# Substitutions in a nanobody designed against ribosomal protein eS6

The target was small ribosomal subunit protein eS6 from Methanocaldococcus jannaschii: MPTAKFVVADPKTGRCYQIEADNTPLVGKKIGEVFDGKIIGLEGYKLQIRGGTDSSGFPMRPDIHGSRKVRVLLSAPPGFKPKRKGERRRKTVRGNTIAPDIVQINVKVVEYGEKSIPELLGLEGGENQEQ

The starting binder was a nanobody (VHH): QVQLVESGGGLVQPGGSLRLSCVASGFSSDRDTIYAMGWFRQAPGKEREGLSRIIMGRSSSTSYSDSVKGRFTISRDNAKNTVYLQMNSLKPEDTAVYYCARGGFNTLEPGRYYYWGQGTQVTVSS

Predicted structure:
């Protein structure tokens, strides 16, 4: 059973955390949706889906509905960075909906819980006898 | 192909000690990804019980169930991709198949662990 890497951006601290967790509860959700951080071990937090990458390396785009790979003409990121004004290229990307083969999910903290993210993830070190 | 392999089980007298090892292979070598490694056991006719877990990543924290706290110690050797369970003061009640598992949460719940080893038998008997 594969897991996904959640890249959690914390705007308050400017830090990012990479967490391995099950993406199954997010299957069917779209870029822009907010979910309960308990799903990835961040109880008390709310997180917003910002994007992701499938197992083949193709990025999700917010402007393309669905969960399938498609070849589309792009003028801007994600998936294409133009070198000149007006430049466009056909690239393979993913729709905006989380699917089981999305192996990296980029999320942003939009509501904070009582405990810090390092504390919830066990990153502060030291003795841990009650857990 | 990802794999967890336990070793170090066997027969031991009450009061004795054993050290279990869990070697992980085939997983990404990304040191920045946070996940948990856990030890579990299952005796015949009983449900799988979480014993201890260690958070992996840049730093580590440990947690223990009440049934093994003070007797069992979880540790890791990142250079060898190995997690250990040192079991001291063993009792007949500790007889079970012991499993290593990898998950993504700070918990001892088996349902939060996604990768499992095949297990190693531990028998505590006179």
């Amino acid at each position: 059973m594969p897991t996904a890497k959640f890249v959690v951006a914390d705007p308050k601290t400017g830090r990012c955390y990479q967490i391995e967790a099950d993406n199954t509860p997010l299957v069917g959700k779209k870029i822009g949706e907010v979910f309960d951080g308990k799903i990835i071990g961040l109880e008390g937090y709310k997180l917003q889906i910002r994007g992701g990458t499938d197992s083949s390396g193709f990025p999700m785009r917010p402007d393309i509905h669905g969960s399938r790979k498609v070849r589309v003409l792009l003028s801007a990121p994600p998936g294409f960075k133009p070198k000149r004004k007006g430049e466009r290229r056909r690239k393979t990307v993913r729709g905006n909906t989380i699917a089981p083969d999305i192996v990296q999910i980029n999320v942003k903290v939009v509501e904070y819980g009582e405990k810090s993210i390092p504390e919830l993830l066990g990153l502060e070190g030291g003795e841990n006898q009650e857990q | 192909q990802v794999q967890l392999v336990e070793s170090g089980g066997g027969l031991v007298q009450p009061g004795g000690s054993l050290r279990l090892s869990c070697v992980a292979s085939g997983f990404s070598s990304d040191r920045d990804t946070i996940y948990a490694m856990g030890w579990f056991r299952q005796a015949p006719g009983k449900e799988r019980e979480g014993l201890s877990r260690i958070i992996m990543g840049r730093s580590s924290s440990t947690s223990y169930s009440d049934s093994v706290k003070g007797r069992f110690t979880i540790s890791r050797d990142n250079a060898k991709n190995t997690v250990y369970l040192q079991m001291n003061s063993l009792k007949p009640e500790d007889t079970a198949v012991y499993y290593c598992a990898r998950g993504g949460f700070n918990t001892l719940e088996p349902g939060r662990y996604y990768y499992w080893g095949q297990g190693t038998q531990v028998t505590v008997s006179s």

Residues are numbered sequentially along each chain, not by an antibody scheme. All structures and binding effects described here were computed by structure prediction, and none was measured.

The site centered on the target strand from C16 to D22, flanked by P2, T3 and K5, the K38 to G41 segment, and a helix and loop around L120 to L123. In the binder's CDR1, I34 formed backbone hydrogen bonds with target Q18 and E20, and D30 formed a salt bridge with target K5. Binder T33 and Y35 lay against target E20, whose charge was paired with R102 of CDR3. Other CDR3 residues covered the flanks, and S61 of CDR2 reached target G122.

## 1. I34Q/Y35N/R102K

Applied to the starting design, I34Q/Y35N/R102K was predicted to strongly disfavor binding. All three original residues had contacted target E20: I34 through its backbone, Y35 by packing and R102 by a salt bridge. The candidate could not be placed reliably on the target. Replacing two hydrophobic side chains with amides while altering the charge pair may have undermined the center of the interface, although the effects could not be separated. The starting design remained the running best.

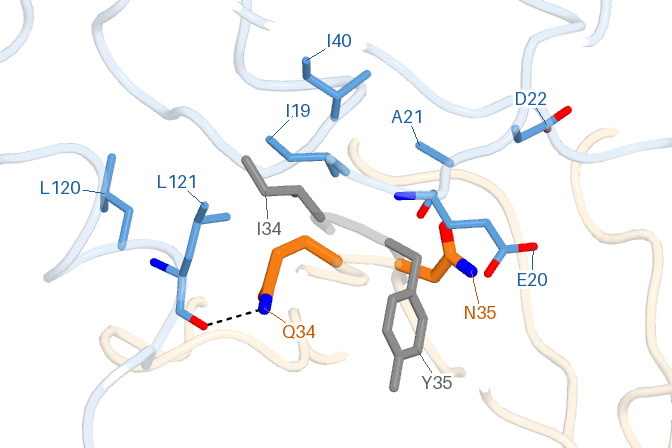
I34Q and Y35N near target I19 to D22, I40 and L121, with the old binder overlaid on the new pose, old side chains in gray, new ones in orange and target residues in blue. Each close-up shows one of several predicted models, with close polar atoms joined by dashes; the description keeps to bonds found in a majority of the models.

## 2. G104Y/F105V

The prediction flagged G104Y/F105V as possibly making no difference to affinity. Binder G104 had made no consistent contact, whereas Y104 lay against target A21, D22 and I39 and hydrogen-bonded to the backbones of the latter two. Binder F105 had covered target I40 and G41, while V105 met target L121 in a shifted pose. The rearrangement brought no net advantage and was not kept.

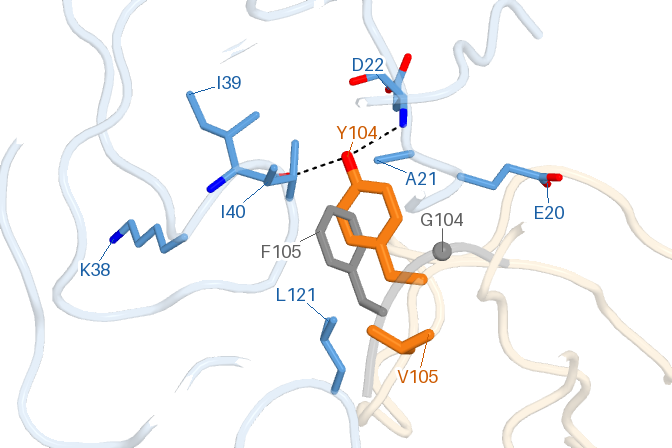
G104Y and F105V beside target E20 to D22, K38 to I40 and L121.

## 3. D32N/S59G

The net result for D32N/S59G was slightly improved predicted binding. Before and after, binder position 32 only grazed target Q18 and position 59 only grazed target L123, so the contacts did not explain the gain. Removing a charge from CDR1 or giving CDR2 more backbone freedom may have helped. This candidate became the running best.

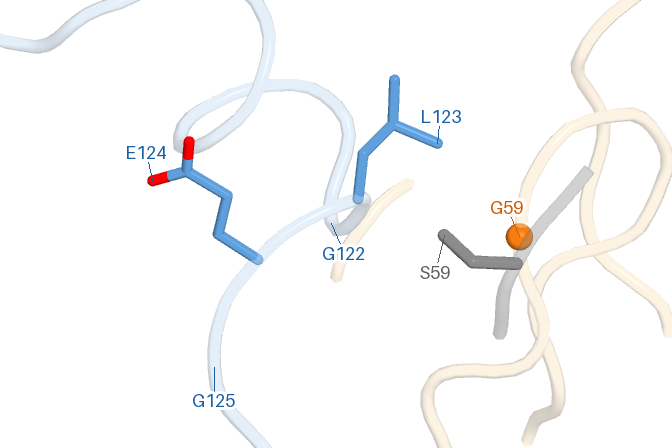
S59G beside target G122 to G125.

## 4. S60Q/T62L/R112V

Applied to the running best, S60Q/T62L/R112V strongly disfavored binding in the model. Binder S60 had lacked a stable partner, and T62 and R112 had only brushed the target. Now Q60 hydrogen-bonded along the target backbone between G122 and E127, L62 reached target Q131, and V112 made no lasting contact.

The pose moved, binder R76 gained a salt bridge with target E127, and the bridge from binder D30 to target K5 was lost. The target's C-terminal tail, rich in glycine and glutamate, is probably flexible, so contacts there may have been a poor exchange for one on the folded core. The candidate was dropped.

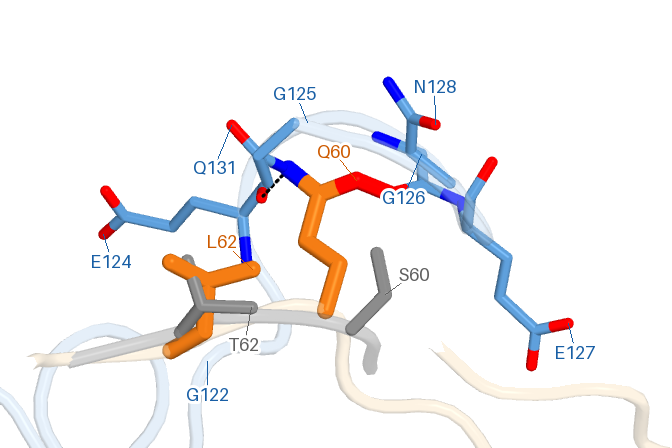
S60Q and T62L with target G122, E124 to N128 and Q131, with the old binder overlaid on the new pose.

## 5. R58D/S61Y

R58D/S61Y was flagged for a predicted loss of affinity. Binder R58 had made no regular contact, while D58 rested on target L123. Binder S61 had hydrogen-bonded to the backbone of target G122, whereas Y61 bonded farther along the tail, at G126 and E127. The pose shifted, binder R53 paired with target E130, and binder F105 left target I19 and L121, its partners in the running best. Added tail contacts again failed to help, and neither substitution was kept.

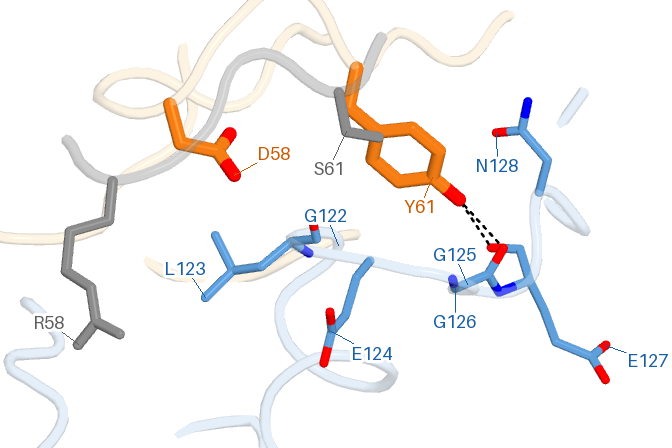
R58D and S61Y along target G122 to N128.

## 6. T33K/T62A

The overall prediction for T33K/T62A was poorer binding. Binder T33 had packed against target I19 and E20. K33 gave up the I19 contact and formed a salt bridge with target E20, but also lay against target K5. Binder position 62 went from a glancing contact to a backbone hydrogen bond with target E127, and binder F105 again lost target I19 and L121. A further positive charge near target K5, competing with binder R102 for the same glutamate, may have been costly, though T62A could also have contributed. The running best was unchanged.

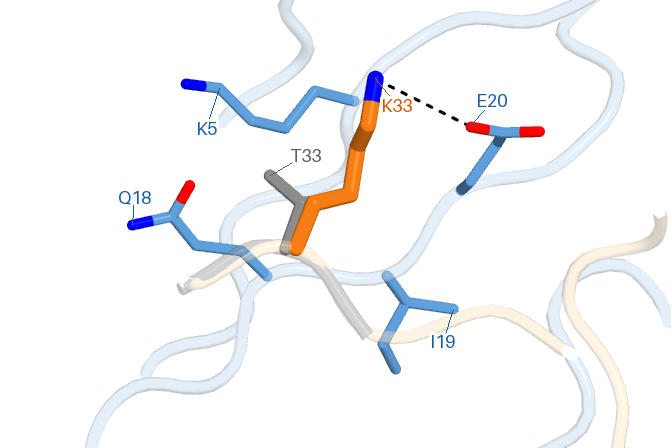
T33K among target K5, Q18, I19 and E20.

## 7. S60G/F105S

Applied to the running best, S60G/F105S was predicted to favor binding. Binder position 60 had no consistent contact as either residue. F105 had packed against target I19 and L121, whereas S105 only skimmed target G41, and the neighboring binder residue N106 gained contact with target L121. Removing the bulky ring may have let CDR3 settle against the helix, although a second new glycine in CDR2 could also have helped. Both substitutions were carried forward.

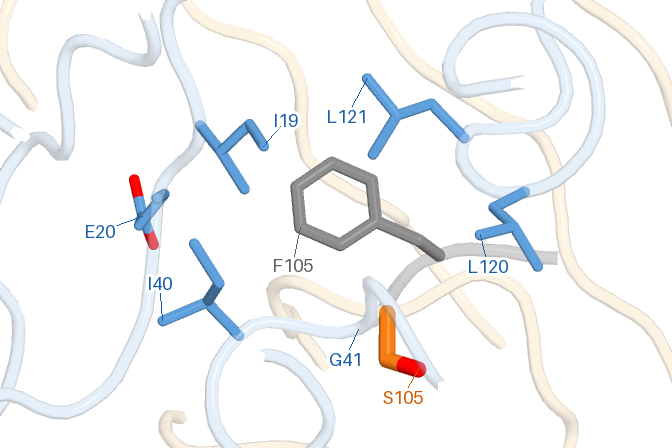
F105S among target I19, E20, I40, G41, L120 and L121.

## 8. D30T/N32S/I34Y

The model flagged D30T/N32S/I34Y for a possible large loss of affinity. No dependable binding pose emerged. Binder D30 had supplied the salt bridge to target K5, and I34 had paired with the target strand while its side chain rested on target L121 and L123. Binder N32 had been peripheral. Losing the charge pair, crowding the leucines with a tyrosine ring, or both could account for the result. The candidate was discarded.

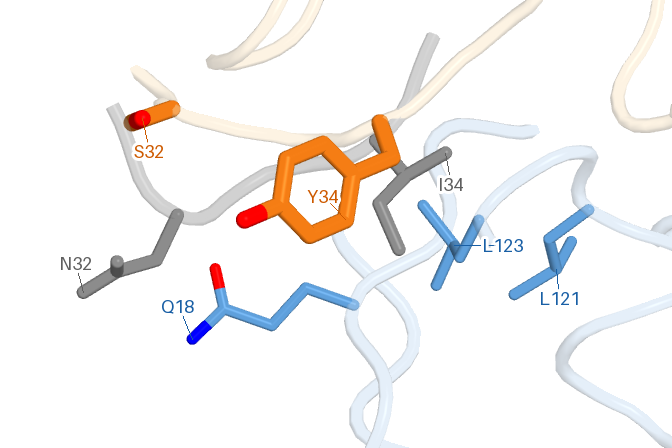
I34Y and N32S near target Q18, L121 and L123.

## 9. D30K/I34N

On balance, D30K/I34N gave much poorer predicted binding. The binder again had no well-defined placement. D30K put a positive charge where an acid had paired with target K5, and I34N put a polar amide where isoleucine had met target L121 and L123. Charge repulsion and lost hydrophobic packing were both plausible causes. Neither substitution was retained.

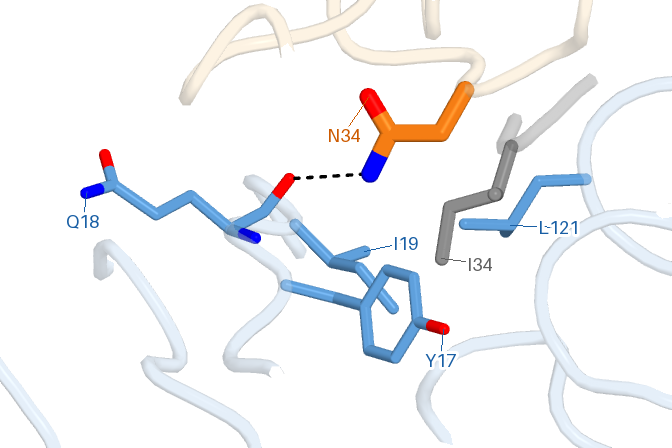
I34N near target Y17, Q18, I19 and L121, with the old binder overlaid on the new pose.

## 10. N32T/S61H

Applied to the running best, N32T/S61H was binding-neutral in the prediction. Binder T32 turned a marginal contact with target Q18 into a hydrogen bond. Where S61 had bonded to target G122, H61 spread along target G122 to G126 with hydrogen bonds to the backbone, and binder R76 paired with target E130. Such polar contacts may repay little more than the cost of displacing water and ordering the tail. The running best stood.

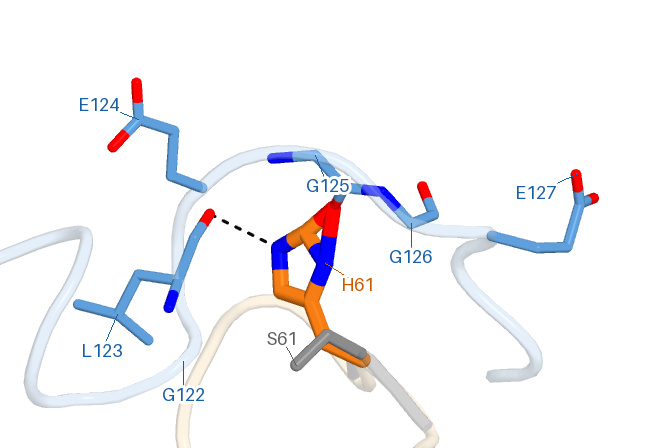
S61H along target G122 to E127.

## 11. I34F/S61H/T107L

I34F/S61H/T107L was flagged for a large predicted drop in affinity. The model found no convincing pose, so no new contacts could be assigned. S61H had been tolerated in candidate 10, and binder T107 had no stable target contact, which made I34F the likeliest cause without proving it. Hydrophobicity alone may not suffice at position 34: the β-branched isoleucine favors strand geometry and may fit against target L121 and L123 better than a ring. The candidate was set aside.

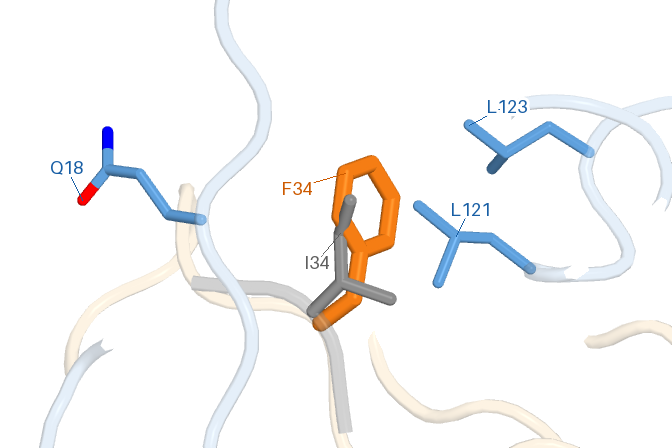
I34F near target Q18, L121 and L123.

## 12. T33S/R102H/Y115F

The computed outcome for T33S/R102H/Y115F was much poorer binding. Binder T33 had packed against target I19 and E20, R102 had bridged to target E20, and Y115 had contacted target P2 and hydrogen-bonded to target T3. The new complex was too uncertain to interpret. Histidine is shorter than arginine and mostly uncharged, so loss of the salt bridge was a reasonable suspect, though the methyl and hydroxyl groups removed at the other positions may also have mattered. Nothing was carried forward.

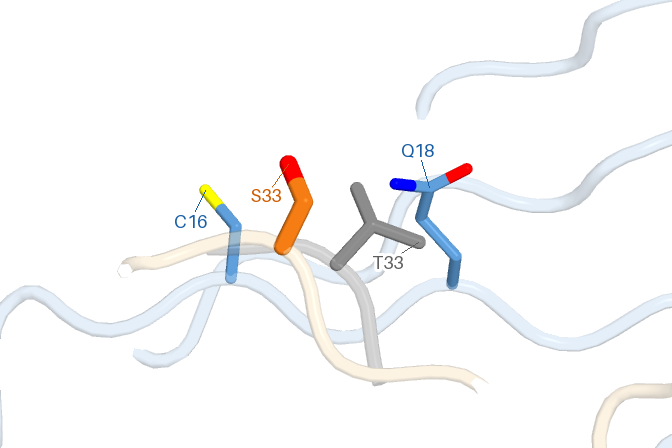
T33S near target C16 and Q18, with the old binder overlaid on the new pose.

## 13. N32Y/Y114H

Applied to the running best, N32Y/Y114H left predicted binding about the same. Binder position 32 still only brushed target Q18. H114 kept the tyrosine's contacts with target T3 and D22 but not A21, while CDR2 gained contacts with target L123, N128 and Q129. Position 114 thus appeared to tolerate a smaller ring. The substitutions were not adopted.

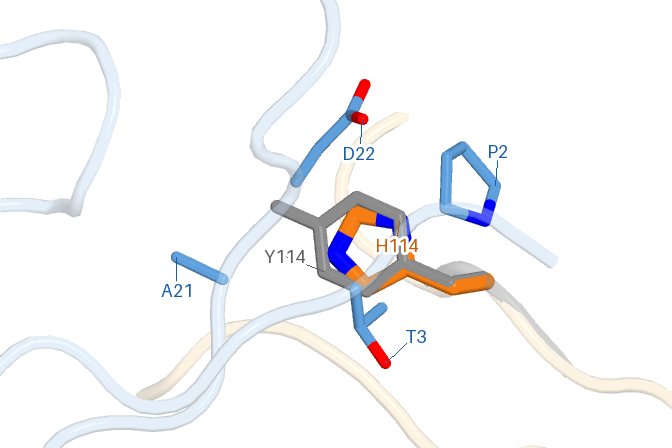
Y114H beside target P2, T3, A21 and D22.

## 14. T33I/S61T/G104L

T33I/S61T/G104L was flagged for a predicted gain in affinity. Binder I33 packed against target K5 and E20 rather than I19 and E20. T61 kept the serine's hydrogen bond to target G122 and added packing and a backbone-to-backbone bond there. L104 covered target I40 and G41, where glycine had made little contact, and binder S105 and N106 gained contacts with target L121 and L120, respectively.

Leucine plausibly filled a hydrophobic gap, while isoleucine could meet the aliphatic parts of K5 and E20 without the charge that K33 had brought. No substitution was tested alone, so the credit could not be divided. This candidate became the running best.

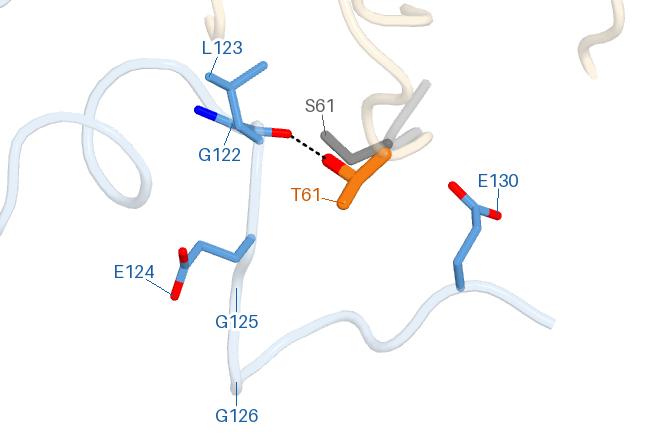
S61T beside target G122 to G126 and E130.

## 15. L104R/Y114W

The net prediction for L104R/Y114W was essentially unaffected binding. Binder R104 retained target G41 and exchanged packing against target I40 for a hydrogen bond to the backbone of target I39. W114 kept target T3 and A21 and met E20 instead of D22, while binder Y115 lost its packing against target T3. These trades appeared to cancel, and the running best was retained.

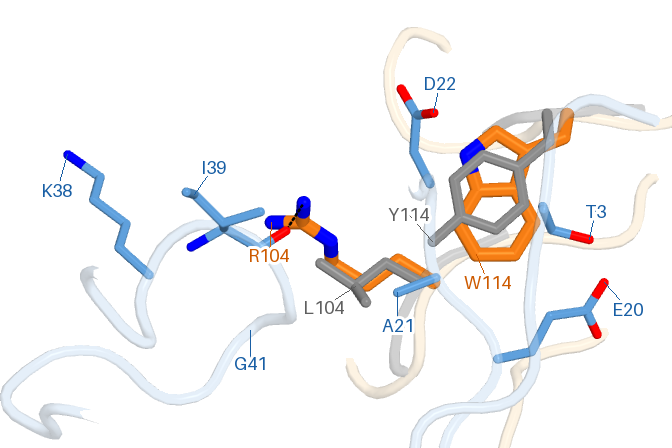
L104R and Y114W among target T3, E20 to D22, K38, I39 and G41.

## Final design

Candidate 14 was the best overall and was predicted to bind far better than the starting design. It carried D32N/T33I/S59G/S60G/S61T/G104L/F105S, accumulated from candidates 3, 7 and 14.

Final sequence: QVQLVESGGGLVQPGGSLRLSCVASGFSSDRNIIYAMGWFRQAPGKEREGLSRIIMGRGGTTSYSDSVKGRFTISRDNAKNTVYLQMNSLKPEDTAVYYCARGLSNTLEPGRYYYWGQGTQVTVSS

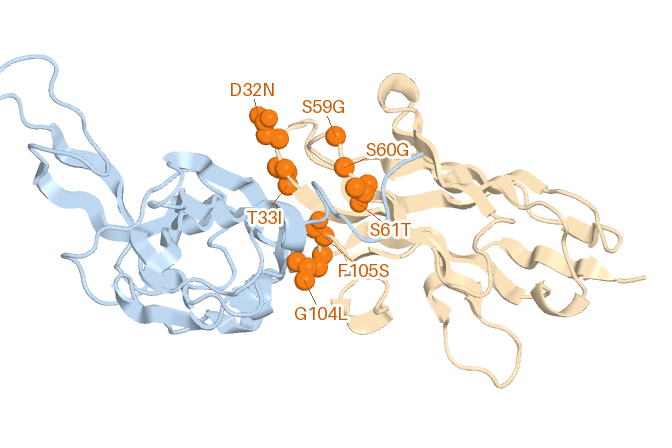
The final complex, with the target in pale blue, the binder in pale orange and side chains that differ from the start as orange spheres.

## What the target wants from a binder

The predictions favored a binder anchored on the target strand at Q18 to E20. That meant isoleucine at binder position 34, pairing backbones with the strand and packing against target Y17, L121 and L123. It also meant an acid at position 30 for target K5 and arginine at 102 for target E20, supported by binder Y35 and Y115. Every candidate that altered any of these lost a reliable pose, although each carried other substitutions too.

Around that anchor, the favored combination had aliphatic residues at binder positions 33 and 104, a small polar residue at 105, glycines at 59 and 60, and threonine at 61 against target G122. Binder position 32 tolerated varied side chains, and 114 accepted other aromatic rings.

The predictions argued against polar or aromatic residues at binder position 34, positive charge near target K5, and replacing binder R102. Building more contacts with the target's tail beyond L123 gave no predicted benefit, and candidates that shifted pose as they gained those contacts fared worse.